The starting design is an antibody Fv against enhancer of rudimentary homolog from Oppiidae mites.

Target: MAQTAHTVLLVQASGLDTRQYSDYDSLNDALQGICHMYEQHLKKMFPKDTEIQYDLSQLFEYIDALTDLSLLVFKRATHSYAPQTKEWIKEKLYMLLRTDTNKSDG

Starting design: VH: DVQLQESGPSLVKPSQTLSLTCSVTGDSKRYFIWSWIRKFPGNRLEYMGYVELSGSTNYNPSLKSRISITRDTSKNQYYLDLNSVTTEDTATYYCANGSGSYWGQGTLVTVSA VL: DIVLTQSPATLSVTPGNSVSLSCRASQSVSFRLHWYQQKSHESPRLLIKYADILESGIPSRFRGRGRGTRFRLSINSVETEDFGMYFCQQSYSDPYTFGGGTKLEIK

Modelled complex:
């Protein structure tokens, strides 16, 4: 049975004034939110590109360059949020995106 | 795409500092980590260290007291300095981006009196 | 340091046959294990990243699998251009380390 878990994304790109948070209805939505954050960074850095393309290693380097990146994942059993690290997040992104590598003929 | 090319001396005397430059062209701003790797005679590879876009460095502990990796973002260049070399530092030196998708052609450095 | 042990040291194969190369880590590297090919007088070429993700431009006859401490690189229907050295490399723990390599040669 698929389980949705409310998830809070915490990001600090550099100094303390760059701390931001977002919330999502599920872990997968939060993971997609991280991808979208990186895609927005790419749009800002390369505004003339008509398509955004990247591979997993580029996403991971971006994540590693952030001062902090964490998820707080709701746990129904304890009615609390479990904190998850950059390495945990990268593992989940690896699992998510490897299943997406089978794009249709294009 | 990114292209990398190493430059520097091919012969260095023992006790001197080995200094190499990695010149990067192309779309380099997509990549945050730049690395130095060397290959010894006998096909053994050693990851020497890397520098991040922020300037933060990570060095192989076997080289920590002798190695420095620096960058000049205005020239899009990355530098390796290896102090107090011995003949055991004879190797082909490569620069690469952090993921290893792009490598320079390599430069053989011989340490000999 | 995490030691990566590659086996066999040398693998002889007739073109058209398939092979599998092994890399064993002295402790878990999770999924952060990568495969390189290096031919004589060339730079290393990334084949597989993160255990099982094919690098762009690499033929689909190359396939990686594994997680933790045990990893394999498969080459289906070896072509003459595939002969050379193969190295695994981990990026899980500093310092990053390479395996000792497997030489793939014509039988």
């Amino acid at each position: 049975m698929a389980q949705t878990a409310h998830t809070v994304l915490l990001v600090q790109a550099s100094g303390l004034d760059t701390r931001q948070y977002s919330d999502y209805d599920s872990l997968n939505d939060a993971l997609q939110g991280i991808c979208h954050m990186y895609e927005q960074h790419l749009k800002k850095m390369f505004p003339k590109d008509t398509e955004i393309q990247y591979d997993l290693s580029q996403l991971f380097e971006y994540i590693d360059a952030l001062t902090d990146l964490s998820l707080l994942v709701f746990k129904r059993a304890t009615h609390s949020y479990a904190p998850q690290t950059k390495e945990w997040i990268k593992e989940k992104l690896y699992m998510l995106l490897r299943t997406d590598t089978n794009k249709s003929d294009g | 795409d990114v292209q990398l090319q190493e430059s520097g001396p091919s012969l260095v005397k023992p006790s001197q500092t080995l200094s190499l430059t990695c010149s990067v062209t192309g779309d380099s701003k997509r990549y945050f980590i730049w690395s130095w790797i060397r290959k010894f005679p006998g096909n053994r590879l050693e990851y020497m260290g890397y520098v991040e876009l922020s300037g933060s460095t990570n060095y192989n502990p076997s080289l920590k007291s002798r190695i420095s990796i620096t960058r000049d973002t205005s020239k899009n260049q990355y530098y390796l300095d290896l102090n107090s070399v011995t003949t055991e530092d004879t190797a082909t030196y490569y620069c690469a981006n952090g993921s290893g998708s792009y490598w320079g052609q390599g430069t053989l450095v011989t340490v000999s009196a | 340091d995490i030691v990566l042990t590659q086996s066999p040291a040398t693998l002889s194969v007739t073109p058209g046959n398939s092979v599998s190369l092994s890399c064993r880590a002295s402790q878990s590297v999770s999924f952060r294990l990568h495969w390189y090919q290096q031919k004589s007088h060339e730079s290393p070429r990334l084949l597989i990243k993160y255990a099982d993700i094919l690098e762009s431009g690499i033929p689909s006859r190359f396939r990686g699998r594994g997680r933790g401490t045990r990893f394999r690189l498969s080459i289906n229907s070896v072509e003459t251009e595939d002969f050379g050295m193969y190295f695994c490399q981990q990026s899980y723990s500093d310092p990053y380390t390479f395996g000792g390599g497997t030489k793939l040669e014509i039988k």

Binder residues are marked HC (heavy chain) or LC (light chain), numbered sequentially rather than by an antibody scheme; unmarked residues belong to the target. All structures and binding outcomes here are computed, and none has been measured.

The Fv sits on a largely helical surface. HC CDR1 reaches from Phe46, in a loop, to Glu61, Tyr62 and Ala65. LC Phe31 and LC Tyr50 lie against Phe60 and Tyr94, amid salt bridges to Asp55, Glu87, Glu91 and Arg98. Each trial modifies the reference, the best design so far.

## Trial 1

Q: HC Arg30 touches Phe46 and pairs with Asp49, LC Lys49 pairs with Asp55, and LC Asp52 engages Tyr94 and Arg98. Do HC Arg30Tyr, LC Lys49Pro and LC Asp52His together meet the reference's standard?

A: No, predicted binding falls far short. No reliable pose emerges, perhaps because each substitution removes a complementary charge.

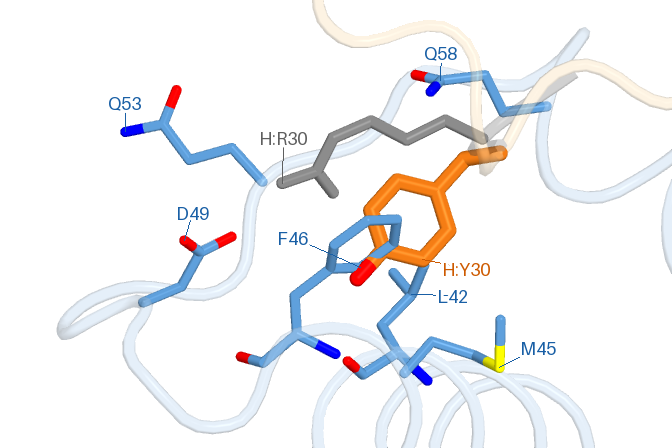
HC Arg30Tyr, overlaid on the earlier pose near Phe46 and Asp49, with the old side chain gray, the new orange and target residues blue. These views use one predicted model apiece and draw its polar contacts as dashes; a bond that most other predictions lack is treated as absent in the text.

## Trial 2

Q: HC Lys29 touches Phe46; HC Phe32 rests on Glu61, Tyr62 and Ala65. Suppose we claim that HC Lys29Arg with HC Phe32Tyr binds better. Agree or disagree?

A: Agree, it is predicted to bind better and becomes the reference. The arginine also reaches Met45, while the tyrosine keeps the ring's packing and hydrogen-bonds to His41. Either addition could explain the gain.

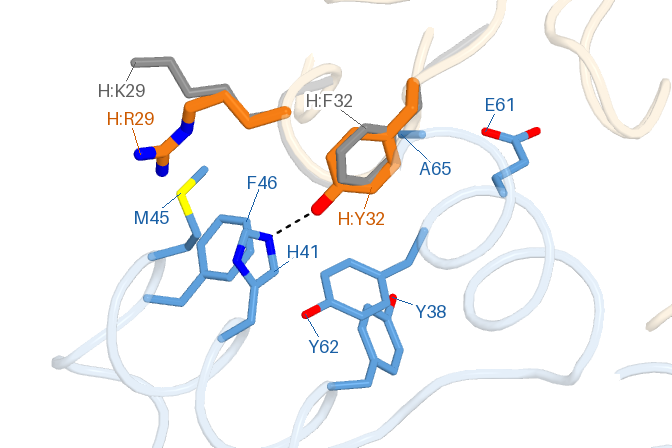
HC Phe32Tyr and HC Lys29Arg beside His41, Met45 and Phe46.

## Trial 3

Q: HC Tyr31 packs against Gln58, while HC Glu52, HC Gly98 and LC Ser30 graze Asp64, Glu61 and Glu91, respectively. If we make HC Tyr31Gly, HC Glu52Leu, HC Gly98Tyr and LC Ser30His, do we lose affinity?

A: No, predicted affinity rises greatly, and we carry all four forward. HC Tyr98 lies against Glu61 and hydrogen-bonds to Asp64, HC Leu52 meets Ala65, and LC His30 hydrogen-bonds to Glu91. HC Arg30 trades Asp49 for Leu42, Gln58 and the Gln53 backbone, possibly using room the glycine frees. Removing a carboxylate near Asp64 may also help.

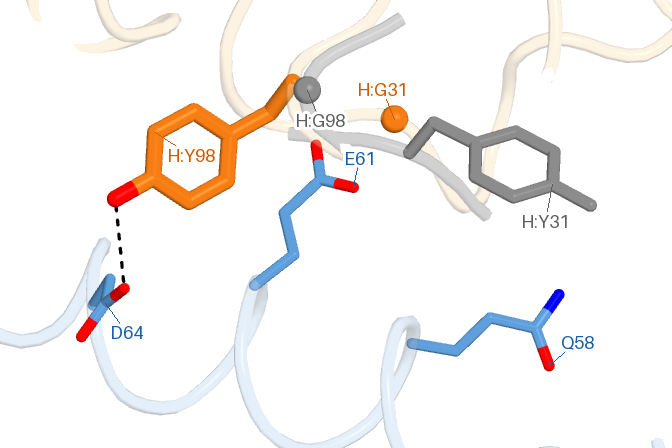
HC Gly98Tyr and HC Tyr31Gly near Gln58, Glu61 and Asp64.

## Trial 4

Q: HC Asp27 brushes Phe46, HC Arg30 bonds to Gln53 and Gln58, HC Tyr32 bonds to His41, and HC Ile33 covers Glu61, Asp64 and Ala65. Would we expect weaker binding from HC Asp27Tyr, Arg30Thr, Tyr32Lys and Ile33His?

A: Yes, much weaker binding is expected. The model finds no dependable placement, plausibly because so much of the loop's packing changes at once.

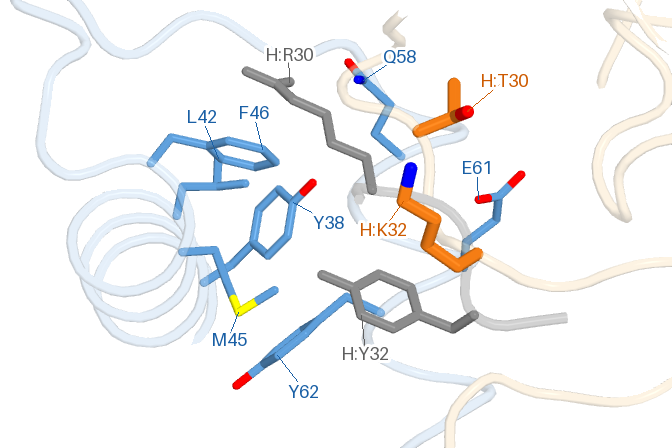
HC Arg30Thr and HC Tyr32Lys near Phe46, Gln58 and Tyr62.

## Trial 5

Q: HC Gly31 skims Glu61, HC Leu52 touches Ala65, LC Tyr50 spans Leu56, Ser57, Phe60 and Tyr94, and LC Tyr92 has no stable partner. Do HC Gly31Thr, HC Leu52Ala, LC Tyr50Ala and LC Tyr92Trp improve affinity?

A: No, modelled affinity drops sharply. The tryptophan reaches Glu87, but both alanines give up packing, and HC Arg30 loses its bond to Gln58. Removing the broad LC Tyr50 ring probably costs most.

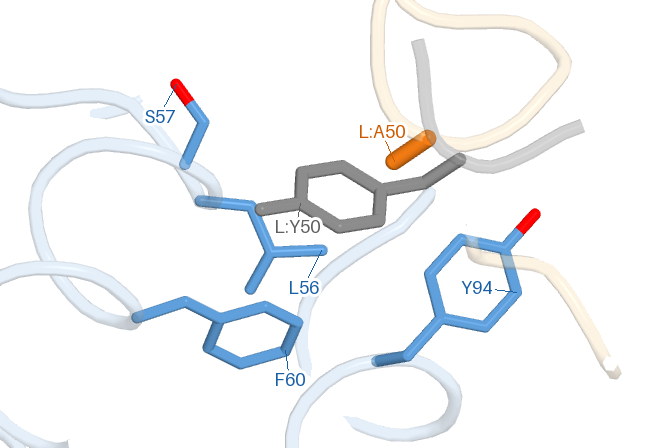
LC Tyr50Ala facing Leu56, Ser57, Phe60 and Tyr94.

## Trial 6

Q: LC Arg32 pairs with Glu87 but sits near Lys90; LC Leu54 and LC Asp94 make no lasting contact. Is a variant with LC Arg32Leu, Leu54Thr and Asp94Phe at least as good as the reference?

A: Yes, it surpasses it in the prediction and takes its place. None of the new side chains steadily touches the target, though LC Tyr92 now packs against Glu87. Relieving repulsion from Lys90 may outweigh the lost salt bridge.

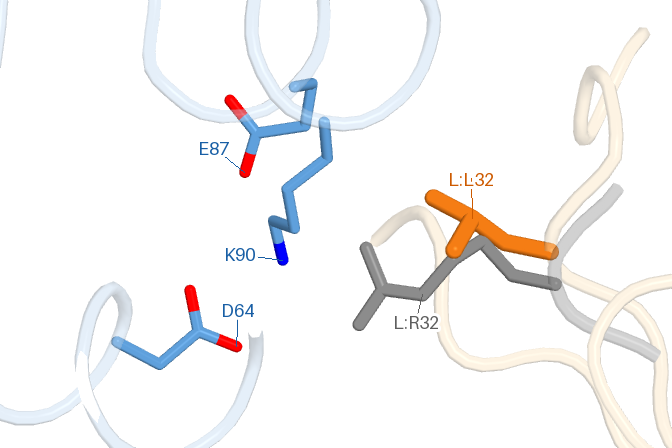
LC Arg32Leu near Glu87 and Lys90.

## Trial 7

Q: LC Phe31 lies against Phe60, Lys90, Glu91 and Tyr94, LC Lys49 pairs with Asp55, and LC Tyr50 stretches from Leu56 to Tyr94. LC Phe31Val, Lys49Glu and Tyr50Val make a better binder: agree or disagree?

A: Disagree; computed binding is far worse. The valines keep Tyr94 but cover less around it, and the glutamate, although bonded to Ser57, brings like charge to Asp55. Poorer packing and repulsion probably both contribute.

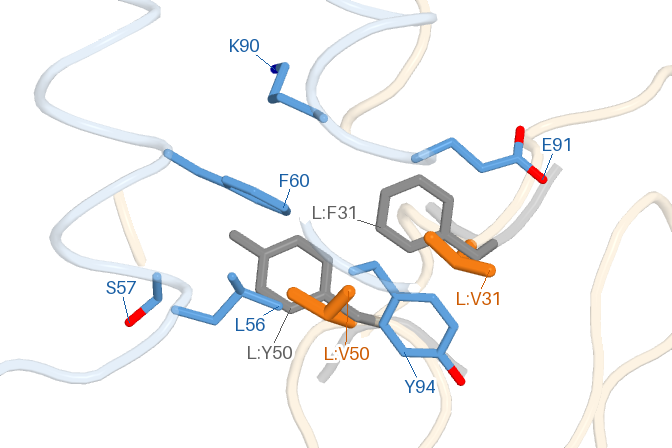
LC Tyr50Val and LC Phe31Val against Phe60 and Tyr94.

## Trial 8

Q: HC Ile33 packs against Glu61 and bonds to it through its backbone; LC Phe31 meets Phe60 and Tyr94. Do HC Ile33Pro and LC Phe31Met cost us affinity?

A: Yes, predicted affinity falls steeply, leaving the pose uncertain. Proline has no backbone NH to donate and methionine lacks a flat ring, so either could be responsible.

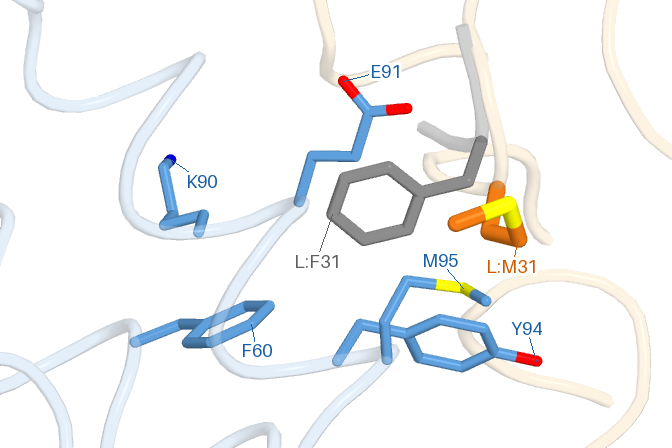
LC Phe31Met among Phe60, Lys90, Glu91 and Tyr94.

## Trial 9

Q: HC Ile33 holds Glu61, and HC Ser99 just grazes Ser57. Should we anticipate weaker binding with HC Ile33Pro and Ser99Ala?

A: Yes, far weaker binding is predicted, with no trustworthy pose. Since the serine does little at the interface, suspicion falls on the proline.

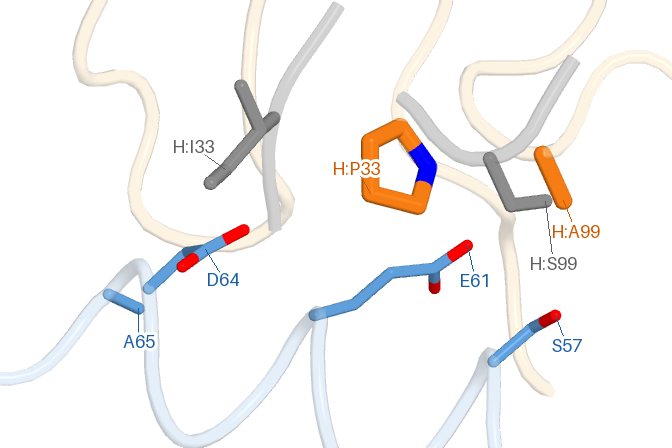
HC Ile33Pro and HC Ser99Ala near Ser57 and Glu61.

## Trial 10

Q: HC Ile33 and HC Leu52 share Ala65, LC Lys49 pairs with Asp55, and LC Tyr92 touches Glu87. Can you tell whether HC Ile33Asn, HC Leu52Ile, LC Lys49Thr and LC Tyr92Gln improve affinity?

A: They do not; computed affinity drops heavily. The asparagine touches Ala65 and bonds to the Glu61 backbone, but the other replacements make little or no contact. The Fv shifts, and HC Arg30 leaves Leu42 and Phe46 for Asp55 and Ser57, apparently a poor exchange.

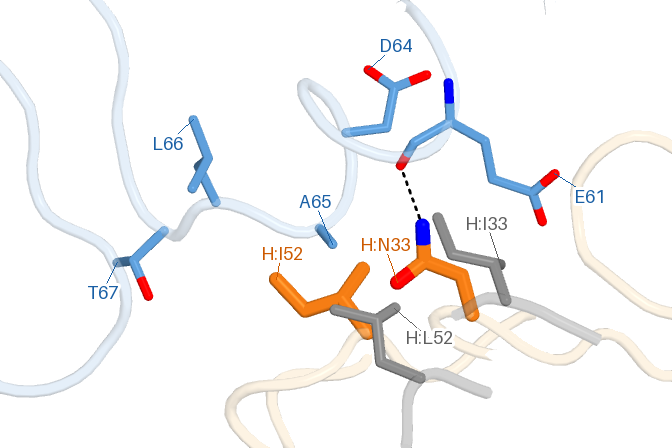
HC Ile33Asn and HC Leu52Ile near Glu61, Asp64 and Ala65.

## Trial 11

Q: HC Tyr32, Ile33 and Tyr98 all press on Glu61, with the tyrosines bonding to His41 and Asp64. Do HC Tyr32Phe, Ile33Pro and Tyr98Gly clear the reference's bar?

A: No, the prediction falls far below it and gives no settled pose. Each substitution removes a hydrogen-bonding group, which likely loosens the hold on this patch.

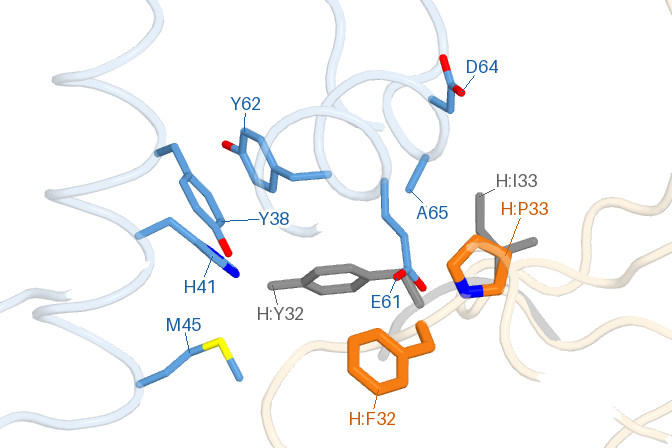
HC Tyr32Phe and HC Ile33Pro, overlaid on the earlier pose near His41 and Glu61.

## Trial 12

Q: HC Arg29 and Arg30 touch Phe46, the latter also bonding to Gln53 and Gln58, while HC Ser99 brushes Ser57. Would you agree that HC Arg29Tyr, Arg30Tyr and Ser99Gly bind better?

A: No, predicted binding is worse. HC Tyr29 bonds to Glu61, HC Tyr30 rests on Met45 and Phe46, and the glycine has no steady contact. The rings find partners but seemingly cannot replace HC Arg30's hydrogen bonds.

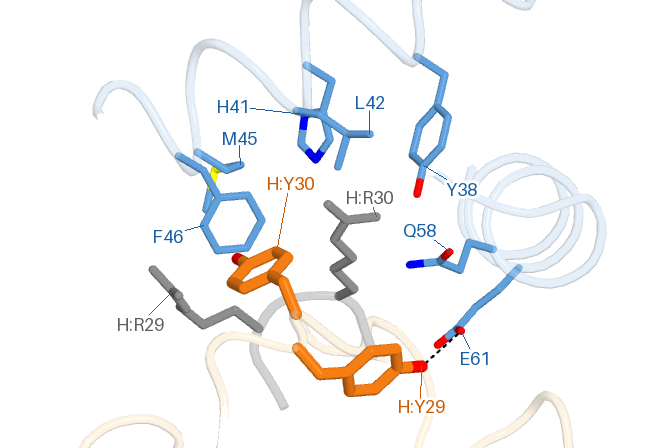
HC Arg30Tyr and HC Arg29Tyr near Met45, Phe46 and Glu61.

## Trial 13

Q: HC Ile33 and Tyr98 both pack against Glu61 and Asp64, and the tyrosine hydrogen-bonds to Asp64. If we make HC Ile33Leu and Tyr98Phe, is affinity lost?

A: Yes, predicted affinity falls a long way, and no convincing pose remains. Even these conservative changes move a branch point and delete a hydroxyl; either might spoil the fit.

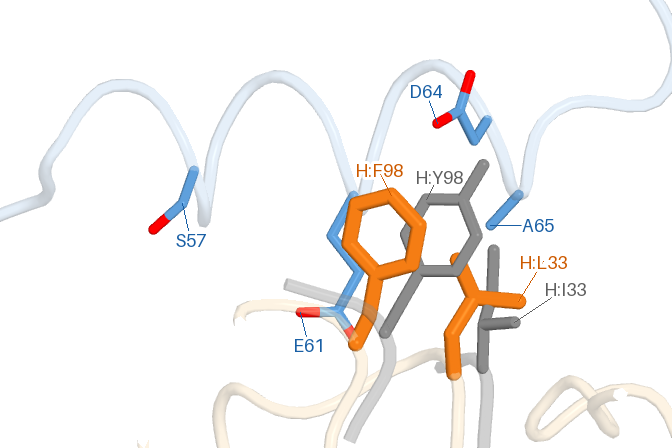
HC Ile33Leu and HC Tyr98Phe beside Glu61 and Asp64.

## Trial 14

Q: HC Ile33 lies across Glu61, Asp64 and Ala65; LC Thr54 has no regular contact. Would we expect HC Ile33Pro with LC Thr54Arg to bind less well?

A: Yes, much weaker binding is expected. The arginine pairs with Asp105, but the proline keeps only its packing against Glu61. The pose moves and the bonds to His41 and Gln58 disappear, suggesting that the proline unsettles its loop.

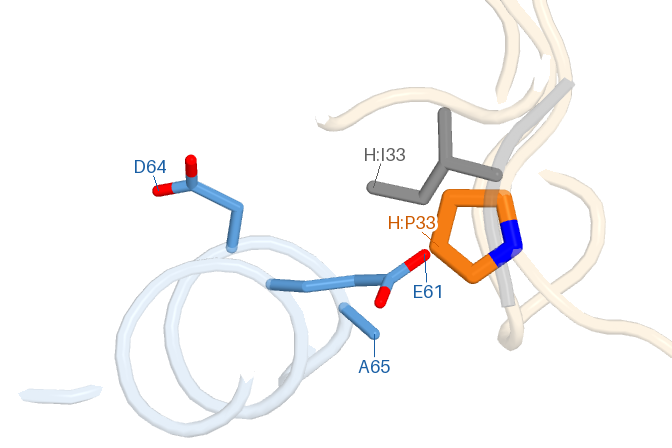
HC Ile33Pro beside Glu61, Asp64 and Ala65.

## Trial 15

Q: HC Tyr32 and Ile33 grip Glu61, while LC Phe31 and Tyr50 share Phe60 and Tyr94. Does affinity improve with HC Tyr32Ser, HC Ile33Leu, LC Phe31Ile and LC Tyr50His?

A: No, predicted affinity drops greatly, and the placement is unreliable. Shrinking or removing these rings probably weakens both patches together.

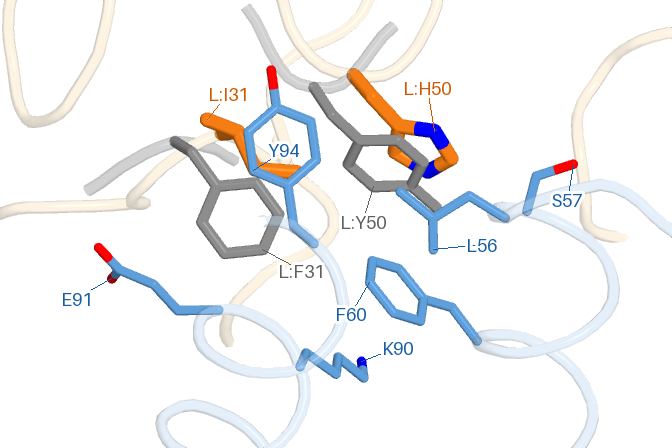
LC Tyr50His and LC Phe31Ile near Phe60 and Tyr94.

## Trial 16

Q: HC Arg29 touches Phe46, and HC Ile33 bonds to Glu61. Do HC Arg29Lys and Ile33Pro at least match the reference?

A: No, they fall far short in the model, without a credible pose. Lysine touched Phe46 in the starting design, so the proline is the likelier cause.

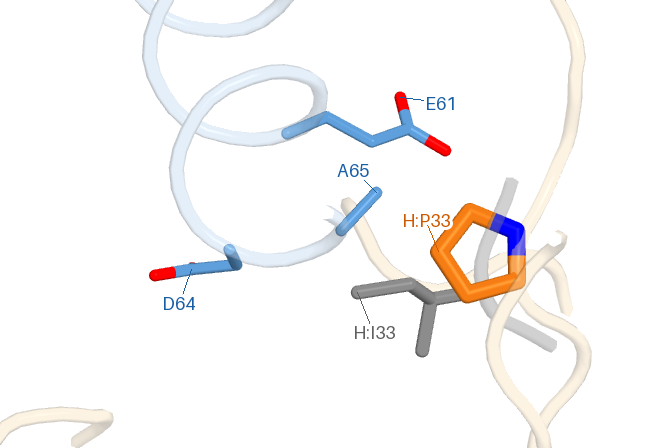
HC Ile33Pro facing Glu61, Asp64 and Ala65.

## What the target wants

The best design comes from trial 6 and is predicted to bind far better than the start, with a confidently modelled interface. It carries HC Lys29Arg, Tyr31Gly, Phe32Tyr, Glu52Leu and Gly98Tyr, plus LC Ser30His, Arg32Leu, Leu54Thr and Asp94Phe.

Final design: VH: DVQLQESGPSLVKPSQTLSLTCSVTGDSRRGYIWSWIRKFPGNRLEYMGYVLLSGSTNYNPSLKSRISITRDTSKNQYYLDLNSVTTEDTATYYCANYSGSYWGQGTLVTVSA VL: DIVLTQSPATLSVTPGNSVSLSCRASQSVHFLLHWYQQKSHESPRLLIKYADITESGIPSRFRGRGRGTRFRLSINSVETEDFGMYFCQQSYSFPYTFGGGTKLEIK

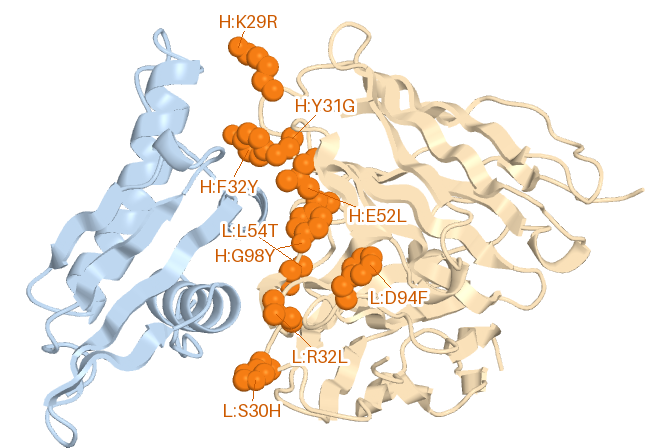
The final complex, with the target pale blue, the binder pale orange and side chains that differ from the start as orange spheres.

Because substitutions always come in groups, individual roles remain inferences. Around Glu61, the predictions favor tyrosines at HC 32 and 98, combining packing with hydrogen bonds to His41 and Asp64. They favor isoleucine at HC 33, leucine at HC 52 against Ala65, and arginine at HC 30 reaching Gln53 and Gln58, with glycine beside it.

Over Phe60 and Tyr94, they favor the large rings of LC Phe31 and LC Tyr50, bordered by polar partners: LC Lys49 for Asp55, LC Asp52 for Arg98 and LC His30 for Glu91. They weigh against shrinking those rings, placing like charges near Asp55, Asp64 or Lys90, and replacing HC Ile33, especially with proline.